# Reshaping a nanobody against DNA polymerase III subunit delta

Our target came from DNA polymerase III subunit delta of Paracoccaceae, and may be just one domain of it: MTLSHPGLATLRRPGLLMQAARHGLAHYRRARLLPRLLGGETRPERALPRLIEAEARLEETRLRGDAAYSIPAHVEMLVALLAEARLAAGRPVG

Our starting binder was this 115-residue nanobody: EVQLVESGGGLVQAGESLRLSCAASGSISNYYNIGWYRQPPGKQREGVAAIILDIGPWYAESVKGRFAISKANAKNTVYLQMNSLRPEDTAVYYCKVVSRSGSYWGQGTQVTVSS

Predicted structure:
């Protein structure tokens, strides 16, 4: 599914979760949040793939109803993912 | 596995328009980023435009107002409409997709803008 109505599908997550993440984006502090989420790794070329995998695993726990699932943790992960995706788009390659 | 094929490049005069296409093979659901980069002669590859997840299009400052990114769901295709082209837009243009399985690049299509 695309960006247009039935097309290339972006990430399918609950709307309230995505809304919270979008609002948190304005307060994203890379140096503060990213090391905590990724265990110290903050290199731009490595952050986005790790966030994608970490977020996917959180989504899997949400779908399973895992007792350890945390909405605030998932929102934080999505905030970092959105922010890093935006930064990656603007970064020179090579 | 995703394969990307760019097309629509060519030689045009300054002020003219071109539309680039990037056709993706396989399932293109769950993309995190999809967009266009360019590599001017002798320079690093740089981002041009991207569709970023749920937060709308991003554009490099040098192309805002002139370029527009879009996609067509039914055709698994991403477009870059390039208007008011300038000689400094001369570059090889690449399509890039970021998914959970990795990042994928197309082979590139040459755009040359003469004055």
């Amino acid at each position: 599914m695309t960006l247009s109505h039935p097309g290339l599908a972006t990430l399918r997550r609950p709307g309230l979760l995505m809304q919270a993440a979008r609002h948190g984006l304005a307060h994203y502090r890379r140096a503060r949040l990213l090391p905590r989420l990724l265990g110290g790794e903050t290199r731009p070329e490595r952050a986005l793939p790790r966030l994608i995998e970490a977020e996917a695993r959180l989504e899997e726990t949400r779908l399973r109803g895992d007792a350890a699932y945390s909405i605030p943790a998932h929102v934080e992960m999505l905030v970092a993912l959105l922010a890093e995706a935006r930064l990656a788009a603007g970064r020179p390659v090579g | 596995e995703v394969q990307l094929v760019e097309s629509g490049g060519g030689l045009v005069q300054a002020g003219e328009s071109l539309r680039l296409s990037c056709a993706a093979s396989g399932s293109i659901s769950n993309y995190y980023n999809i967009g266009w980069y360019r590599q001017p002669p002798g320079k690093q590859r740089e981002g041009v435009a991207a569709i970023i997840l749920d937060i709308g299009p991003w554009y490099a400052e040098s192309v805002k107002g002139r370029f527009a990114i879009s996609k067509a769901n039914a055709k698994n295709t991403v477009y870059l409409q390039m208007n008011s082209l300038r000689p400094e837009d001369t570059a090889v243009y690449y399509c890039k997709v970021v998914s959970r399985s990795g990042s994928y690049w197309g082979q590139g299509t040459q755009v040359t803008v003469s004055s």

We numbered both chains sequentially, with no antibody scheme. The site combined helices with two loops, His5 to Arg12 and Arg91 to Gly94. Along the target's helices lay greasy side chains such as Ile52, Leu81 and Leu82, small alanines at 85, 88 and 89, and charged residues including Arg22, Glu53 and Arg86. The nanobody met this surface with all three CDR loops and part of its framework.

Every structure and binding effect we will discuss was predicted by computer, and none was measured at the bench. Each design was made from, and compared with, the best one up to that point, which we call the parent sequence.

## Design 1: Asn33Ala and Trp58Glu

Carrying Asn33Ala and Trp58Glu, the modelled complex appeared far less stable than that of the parent sequence. In CDR1, Asn33 had hydrogen-bonded to the backbone of target Ala85, while Trp58 in CDR2 had rested against target Ala89 and Gly90. With both gone, no reliable pose emerged, and this pair alone could not tell us which loss mattered.

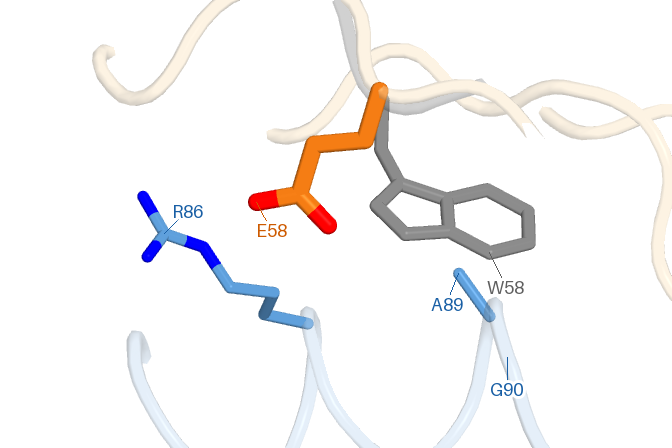
Trp58Glu is overlaid on the parent pose near Arg86, Ala89 and Gly90, with the old side chain gray, the new one orange and target residues blue. Throughout, dashed lines are the polar contacts of just the one model drawn; only those that persist from model to model count as bonds in the text.

## Design 2: Trp58Glu

Once Trp58Glu was introduced by itself, the predicted interaction weakened sharply, again without a dependable pose. So this change was enough to do the damage. Alanine and glycine offer a shallow surface that a broad ring can cover, and a smaller, charged glutamate probably could not do that job.

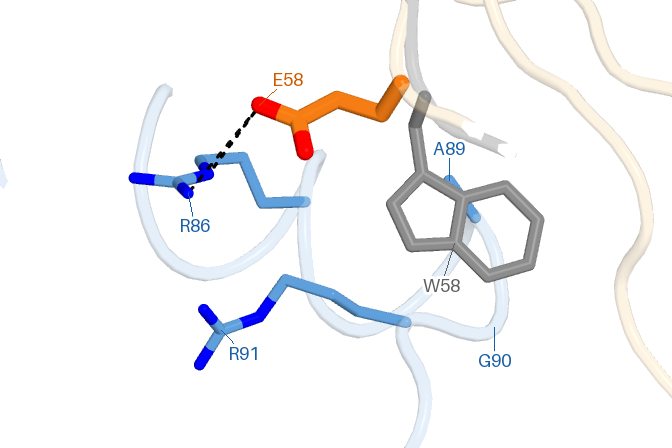
Trp58Glu is shown with target Arg86, Ala89, Gly90 and Arg91.

## Design 3: Leu53Ile

We checked Leu53Ile in silico, and it looked like an upgrade. This CDR2 leucine had touched target Leu11, Leu81 and Leu82, whereas isoleucine lay along Ala9, Thr10 and Leu11, and the pose shifted. Binder Asp54 gained hydrogen bonds to the backbone of target Ala9 and Leu11, and binder Ile52 reached Ala89.

Meanwhile, binder Ile28 and Tyr31 let go of target Leu8, and Asn30 lost its bond to Ala9. The benefit may have come from CDR2 taking over this loop from CDR1. We carried Leu53Ile forward.

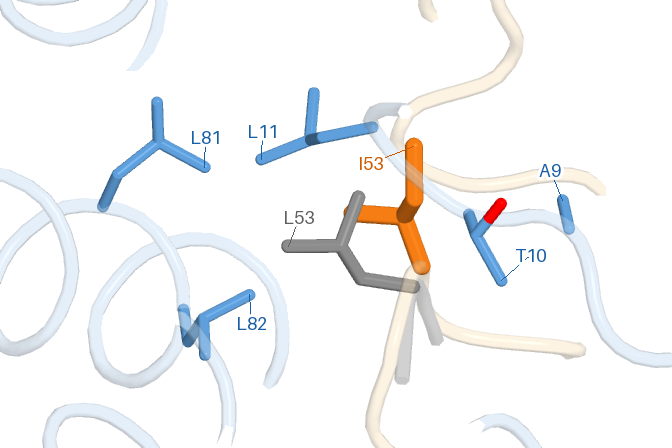
Leu53Ile is shown with target Ala9, Thr10, Leu11, Leu81 and Leu82.

## Design 4: Ile52Met

With Ile52Met in place, the binder was predicted to fall far short of the parent sequence. Its CDR2 isoleucine had sat against target Ala85, Arg86 and Ala89, and the methionine version found no convincing pose. Both side chains are hydrophobic, so the compact, branched shape presumably mattered too.

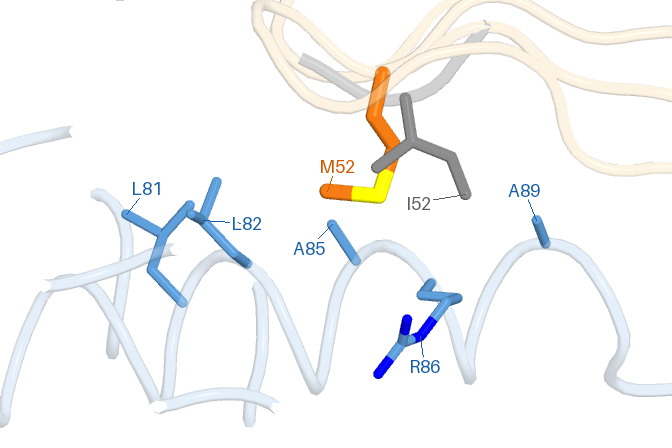
Ile52Met is overlaid on the parent pose near target Ala85, Arg86 and Ala89.

## Design 5: Tyr32Gln and Asp54Tyr

Carrying Tyr32Gln and Asp54Tyr, the computed complex appeared much less stable. Tyr32 in CDR1 had nestled against target Leu11, Ile52 and Leu81, and Asp54 had formed a salt bridge with target Arg22. We had removed a ring from a greasy patch and an acid from beside a positive charge. Either could explain why the pose became uncertain.

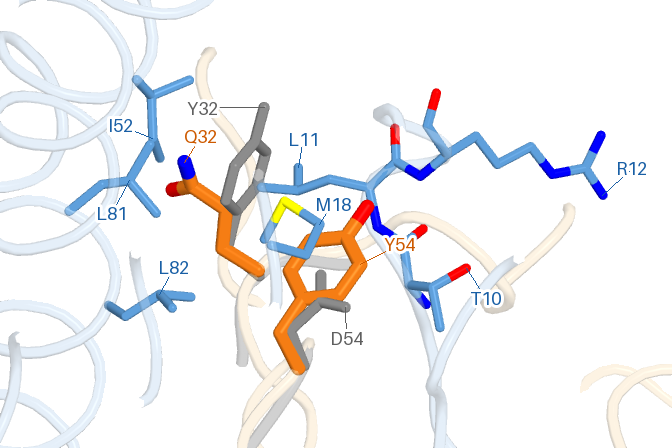
Asp54Tyr and Tyr32Gln are overlaid on the parent pose near target Leu11, Met18, Ile52 and Leu81.

## Design 6: Ile52Arg and Ile53Trp

Once Ile52Arg and Ile53Trp were introduced, the predicted interaction weakened greatly. The two isoleucines had contacted the target's Ala85 helix and Ala9 loop, respectively. Arginine brought positive charge toward target Arg86, and tryptophan added considerable bulk. Without a trustworthy pose, we could not divide the blame.

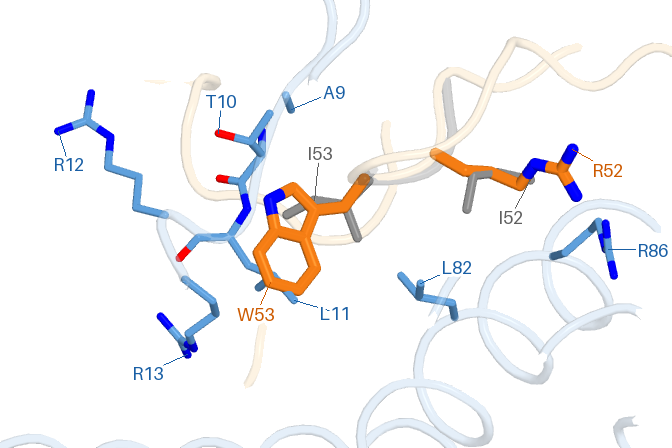
Ile52Arg and Ile53Trp are overlaid on the parent pose near target Ala9, Thr10, Leu11 and Arg86.

## Design 7: Tyr32Glu

Tested in silico, Tyr32Glu looked like a major downgrade. The tyrosine had spanned target Leu11, Ile52 and Leu81, and with glutamate the binder could not be placed reliably. Burying a charge among such residues is costly, so this patch likely needed a large, mostly nonpolar partner.

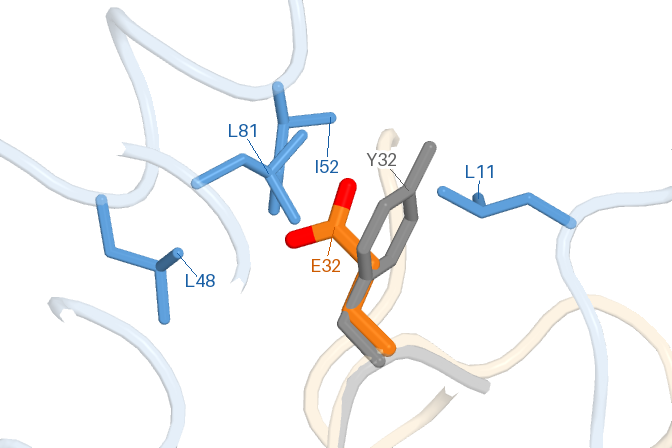
Tyr32Glu is overlaid on the parent pose near target Leu11, Leu48, Ile52 and Leu81.

## Design 8: Asn30Ser

With Asn30Ser in place, the binder was predicted to match the parent sequence. Since the pose had shifted, this CDR1 position had made no lasting contact with the target, and serine made none either. There was apparently little at stake, and we kept asparagine.

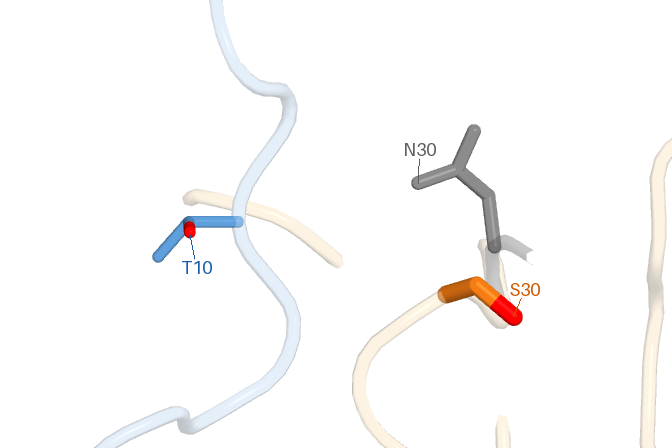
Asn30Ser is shown with target Thr10.

## Design 9: Asp54Glu and Ile55Leu

Carrying Asp54Glu and Ile55Leu, the modelled complex appeared more stable than that of the parent sequence. Glu54 preserved the Arg22 salt bridge, both bonds to the target's loop backbone and the contacts with Thr10, Met18 and Leu82, while adding packing against Leu11. Next door in CDR2, Leu55 still touched target Leu25 and Leu82 and now reached Arg86.

Both changes kept their chemistry and may simply have fitted better, although neither was tested alone. We carried both forward.

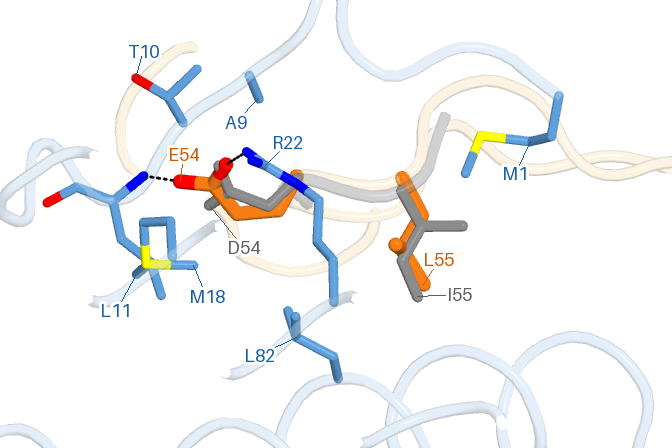
Asp54Glu and Ile55Leu are shown with target Ala9, Leu11, Met18, Arg22 and Leu82.

## Design 10: Tyr31Phe

Once Tyr31Phe was introduced, the predicted interaction stayed about the same. This CDR1 tyrosine had only grazed target Ala9, and phenylalanine made no consistent contact. The hydroxyl seemed to contribute little, and the parent sequence stood.

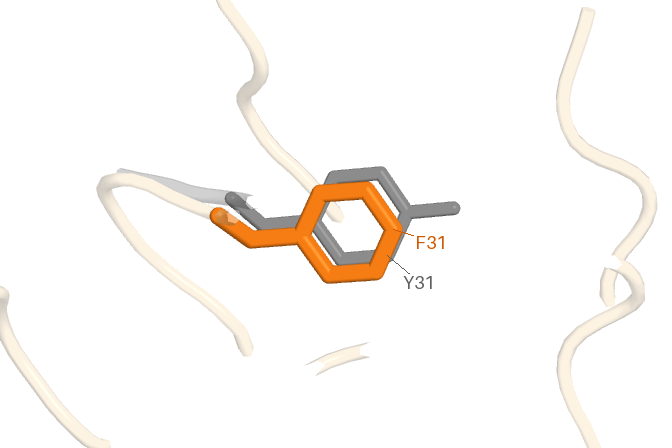
Tyr31Phe is shown with no target residue close enough to draw.

## Design 11: Tyr31Asn and Ser99Thr

We checked Tyr31Asn with Ser99Thr in silico, and the pair looked like a severe downgrade. Tyr31 had just brushed target Ala9, as Ser99 in CDR3 had brushed target Ile52, yet no credible pose remained. Those faint contacts did not explain so large an effect.

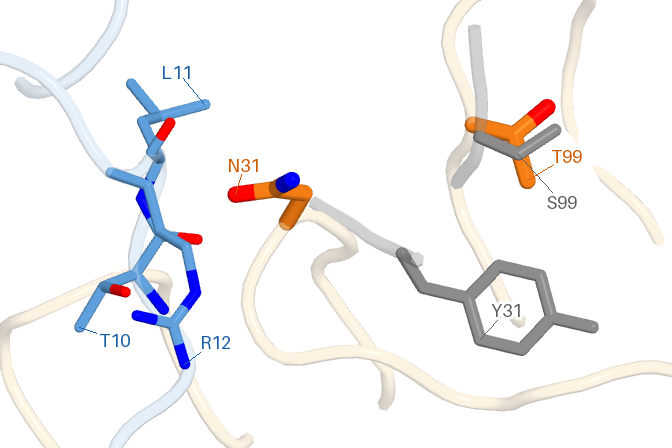
Tyr31Asn and Ser99Thr are overlaid on the parent pose near target Thr10, Leu11 and Arg12.

## Design 12: Ile53Lys and Ser99Asn

With Ile53Lys and Ser99Asn in place, the binder was expected to underperform the parent sequence badly, and its pose was unresolved. Ile53 had lain against target Ala9, Thr10 and Leu11, where a charged lysine was plausibly unwelcome. Ser99 had hardly met the target, but we could not rule out a part for its replacement.

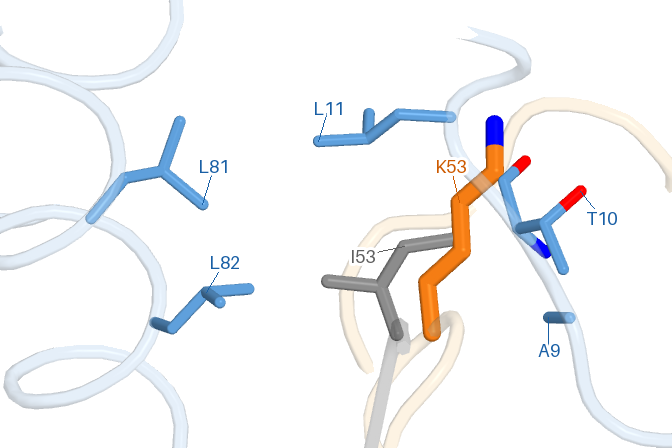
Ile53Lys is overlaid on the parent pose near target Ala9, Thr10, Leu11, Leu81 and Leu82.

## Design 13: Asn33Ser

Carrying Asn33Ser, the computed complex appeared far less stable. Asparagine had both touched target Ala85 and hydrogen-bonded to its backbone, and serine gave no well-defined pose. Serine can form hydrogen bonds too, but it was probably too short to make this one.

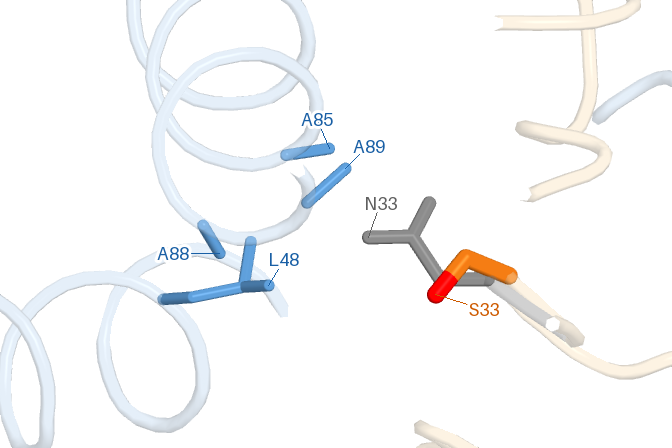
Asn33Ser is overlaid on the parent pose near target Leu48, Ala85, Ala88 and Ala89.

## Design 14: Ser99Leu

Once Ser99Leu was introduced, the predicted interaction strengthened. Like serine, leucine only skimmed target Ile52, so its own contacts offered no explanation. Elsewhere, binder Tyr31 gained packing against target Leu8 and hydrogen bonds to the backbone of Gly7 and Ala9, while binder Ile52 lost touch with Ala89. The leucine may have acted indirectly, by settling the binder's loops. We carried it forward.

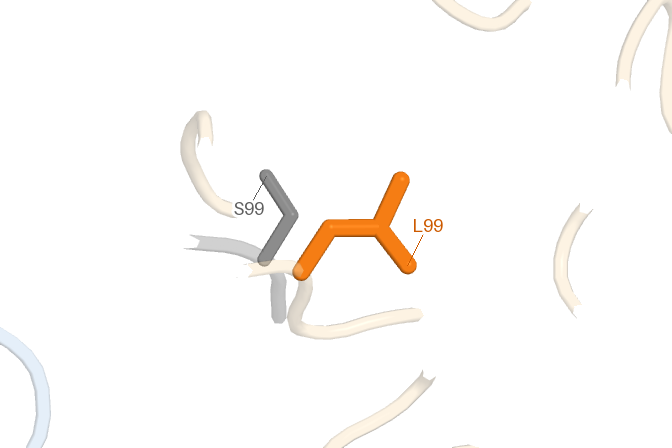
Ser99Leu is shown with no target residue near enough to draw.

## Design 15: Ile53Leu and Val98Lys

Evaluated in silico, Ile53Leu with Val98Lys looked like a wash. Leucine gave up target Thr10 but regained Leu81 and Leu82. In CDR3, Val98 had lightly touched target Leu48 and Ile52, whereas lysine packed against Leu48. The two effects might have cancelled, or both might have been small. We kept the parent sequence.

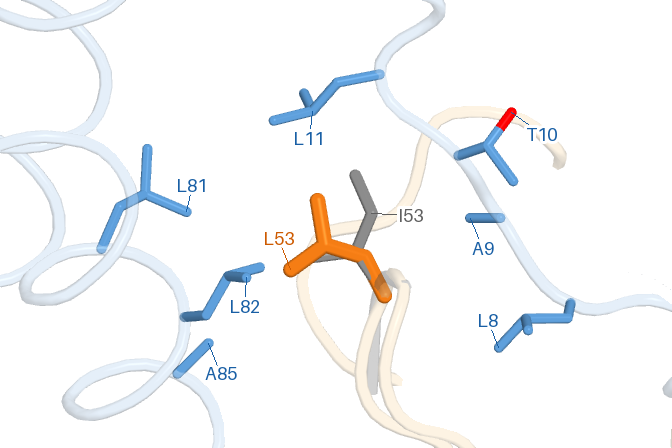
Ile53Leu is shown with target Ala9, Thr10, Leu11, Leu81 and Leu82.

## Design 16: Tyr31Phe with Leu99 present

With Tyr31Phe in this newer background, the binder was predicted to match the parent sequence. Phenylalanine lost the hydrogen bonds to target Gly7 and Ala9 and the packing against Leu8, keeping only its contact with Ala9. Those interactions therefore seemed dispensable, which cautioned us against crediting them for the Ser99Leu gain. Tyrosine stayed.

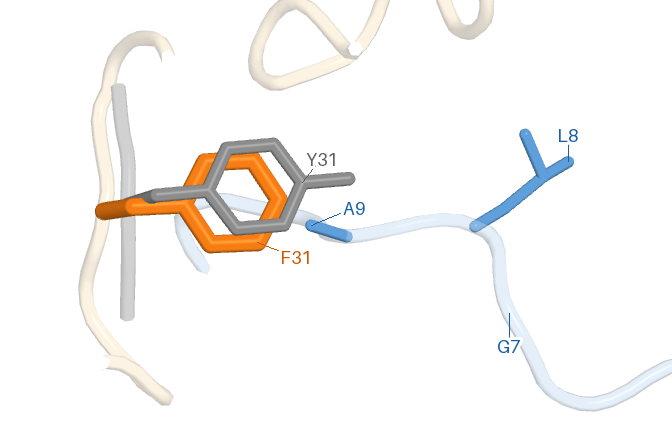
Tyr31Phe is shown with target Gly7, Leu8 and Ala9.

## Design 17: Leu55Tyr

Carrying Leu55Tyr, the modelled complex appeared much less stable and had no settled pose. Leucine had fitted among target Leu25, Leu82 and Arg86. That space had also accepted isoleucine, so tyrosine's larger, rigid ring and polar tip probably fitted poorly.

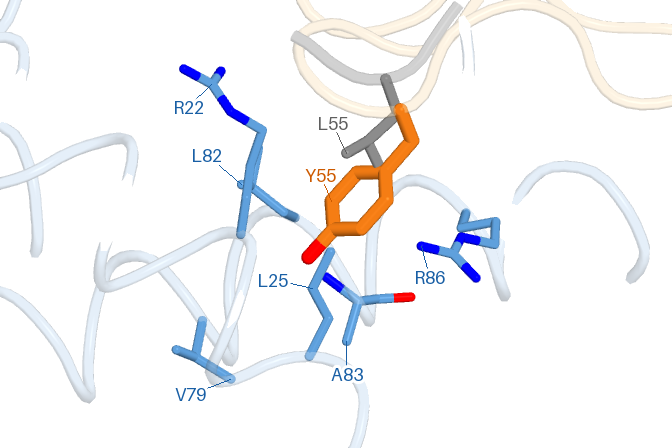
Leu55Tyr is overlaid on the parent pose near target Arg22, Leu25, Leu82 and Arg86.

## Design 18: Ile52Thr

Once Ile52Thr was introduced, the predicted interaction weakened drastically. Isoleucine had pressed against target Ala85 and Arg86, but threonine held no stable contact. The pose moved, binder Tyr31 lost target Gly7 and Leu8, and framework Tyr37 lost its bond to target Ala88. Threonine is branched like isoleucine but smaller and polar, suggesting that branching alone was not enough.

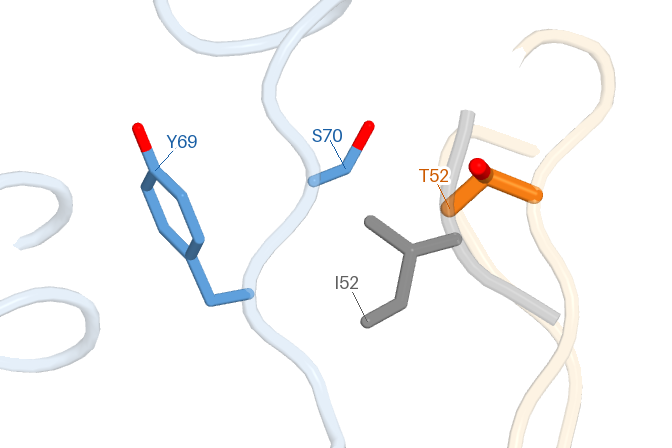
Ile52Thr is shown with the earlier binder overlaid on the new pose, near target Tyr69 and Ser70.

## Leu53Ile, Asp54Glu, Ile55Leu and Ser99Leu together

The best design overall was design 14, which combined these four changes: EVQLVESGGGLVQAGESLRLSCAASGSISNYYNIGWYRQPPGKQREGVAAIIIELGPWYAESVKGRFAISKANAKNTVYLQMNSLRPEDTAVYYCKVVLRSGSYWGQGTQVTVSS

It had a confidently modelled interface and was predicted to bind far better than our starting nanobody.

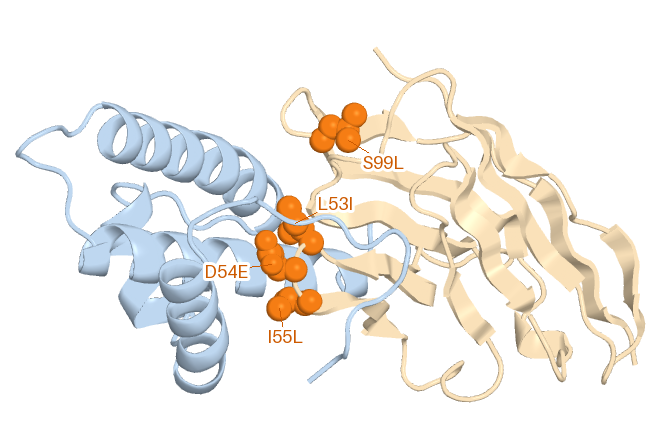
The whole final complex is shown with the target pale blue, the binder pale orange and side chains that differ from the start as orange spheres.

So what did this target want? The predictions favored a closely fitted CDR2: isoleucine at binder position 52 against target Ala85 and Arg86, isoleucine or leucine at 53, an acid at 54 facing Arg22, and a branched aliphatic side chain at 55. The best design paired Glu54 with Leu55.

Around that core, they favored binder Tyr32 on the greasy patch, Asn33 reaching the backbone of target Ala85, and Trp58 covering Ala89 and Gly90. Leucine at 99 helped for reasons that remained unclear. Binder Arg100 formed a salt bridge with target Glu53, and framework Tyr37, Arg45 and Trp105 met target Val93, though we never varied these. Positions 30 and 31 tolerated conservative changes.

The predictions argued against acids at binder positions 32 and 58, a shorter side chain at 33, methionine or threonine at 52, and a bulky ring at 55. Where the computed gains lay at the interface, they came from keeping the chemistry and adjusting the shape.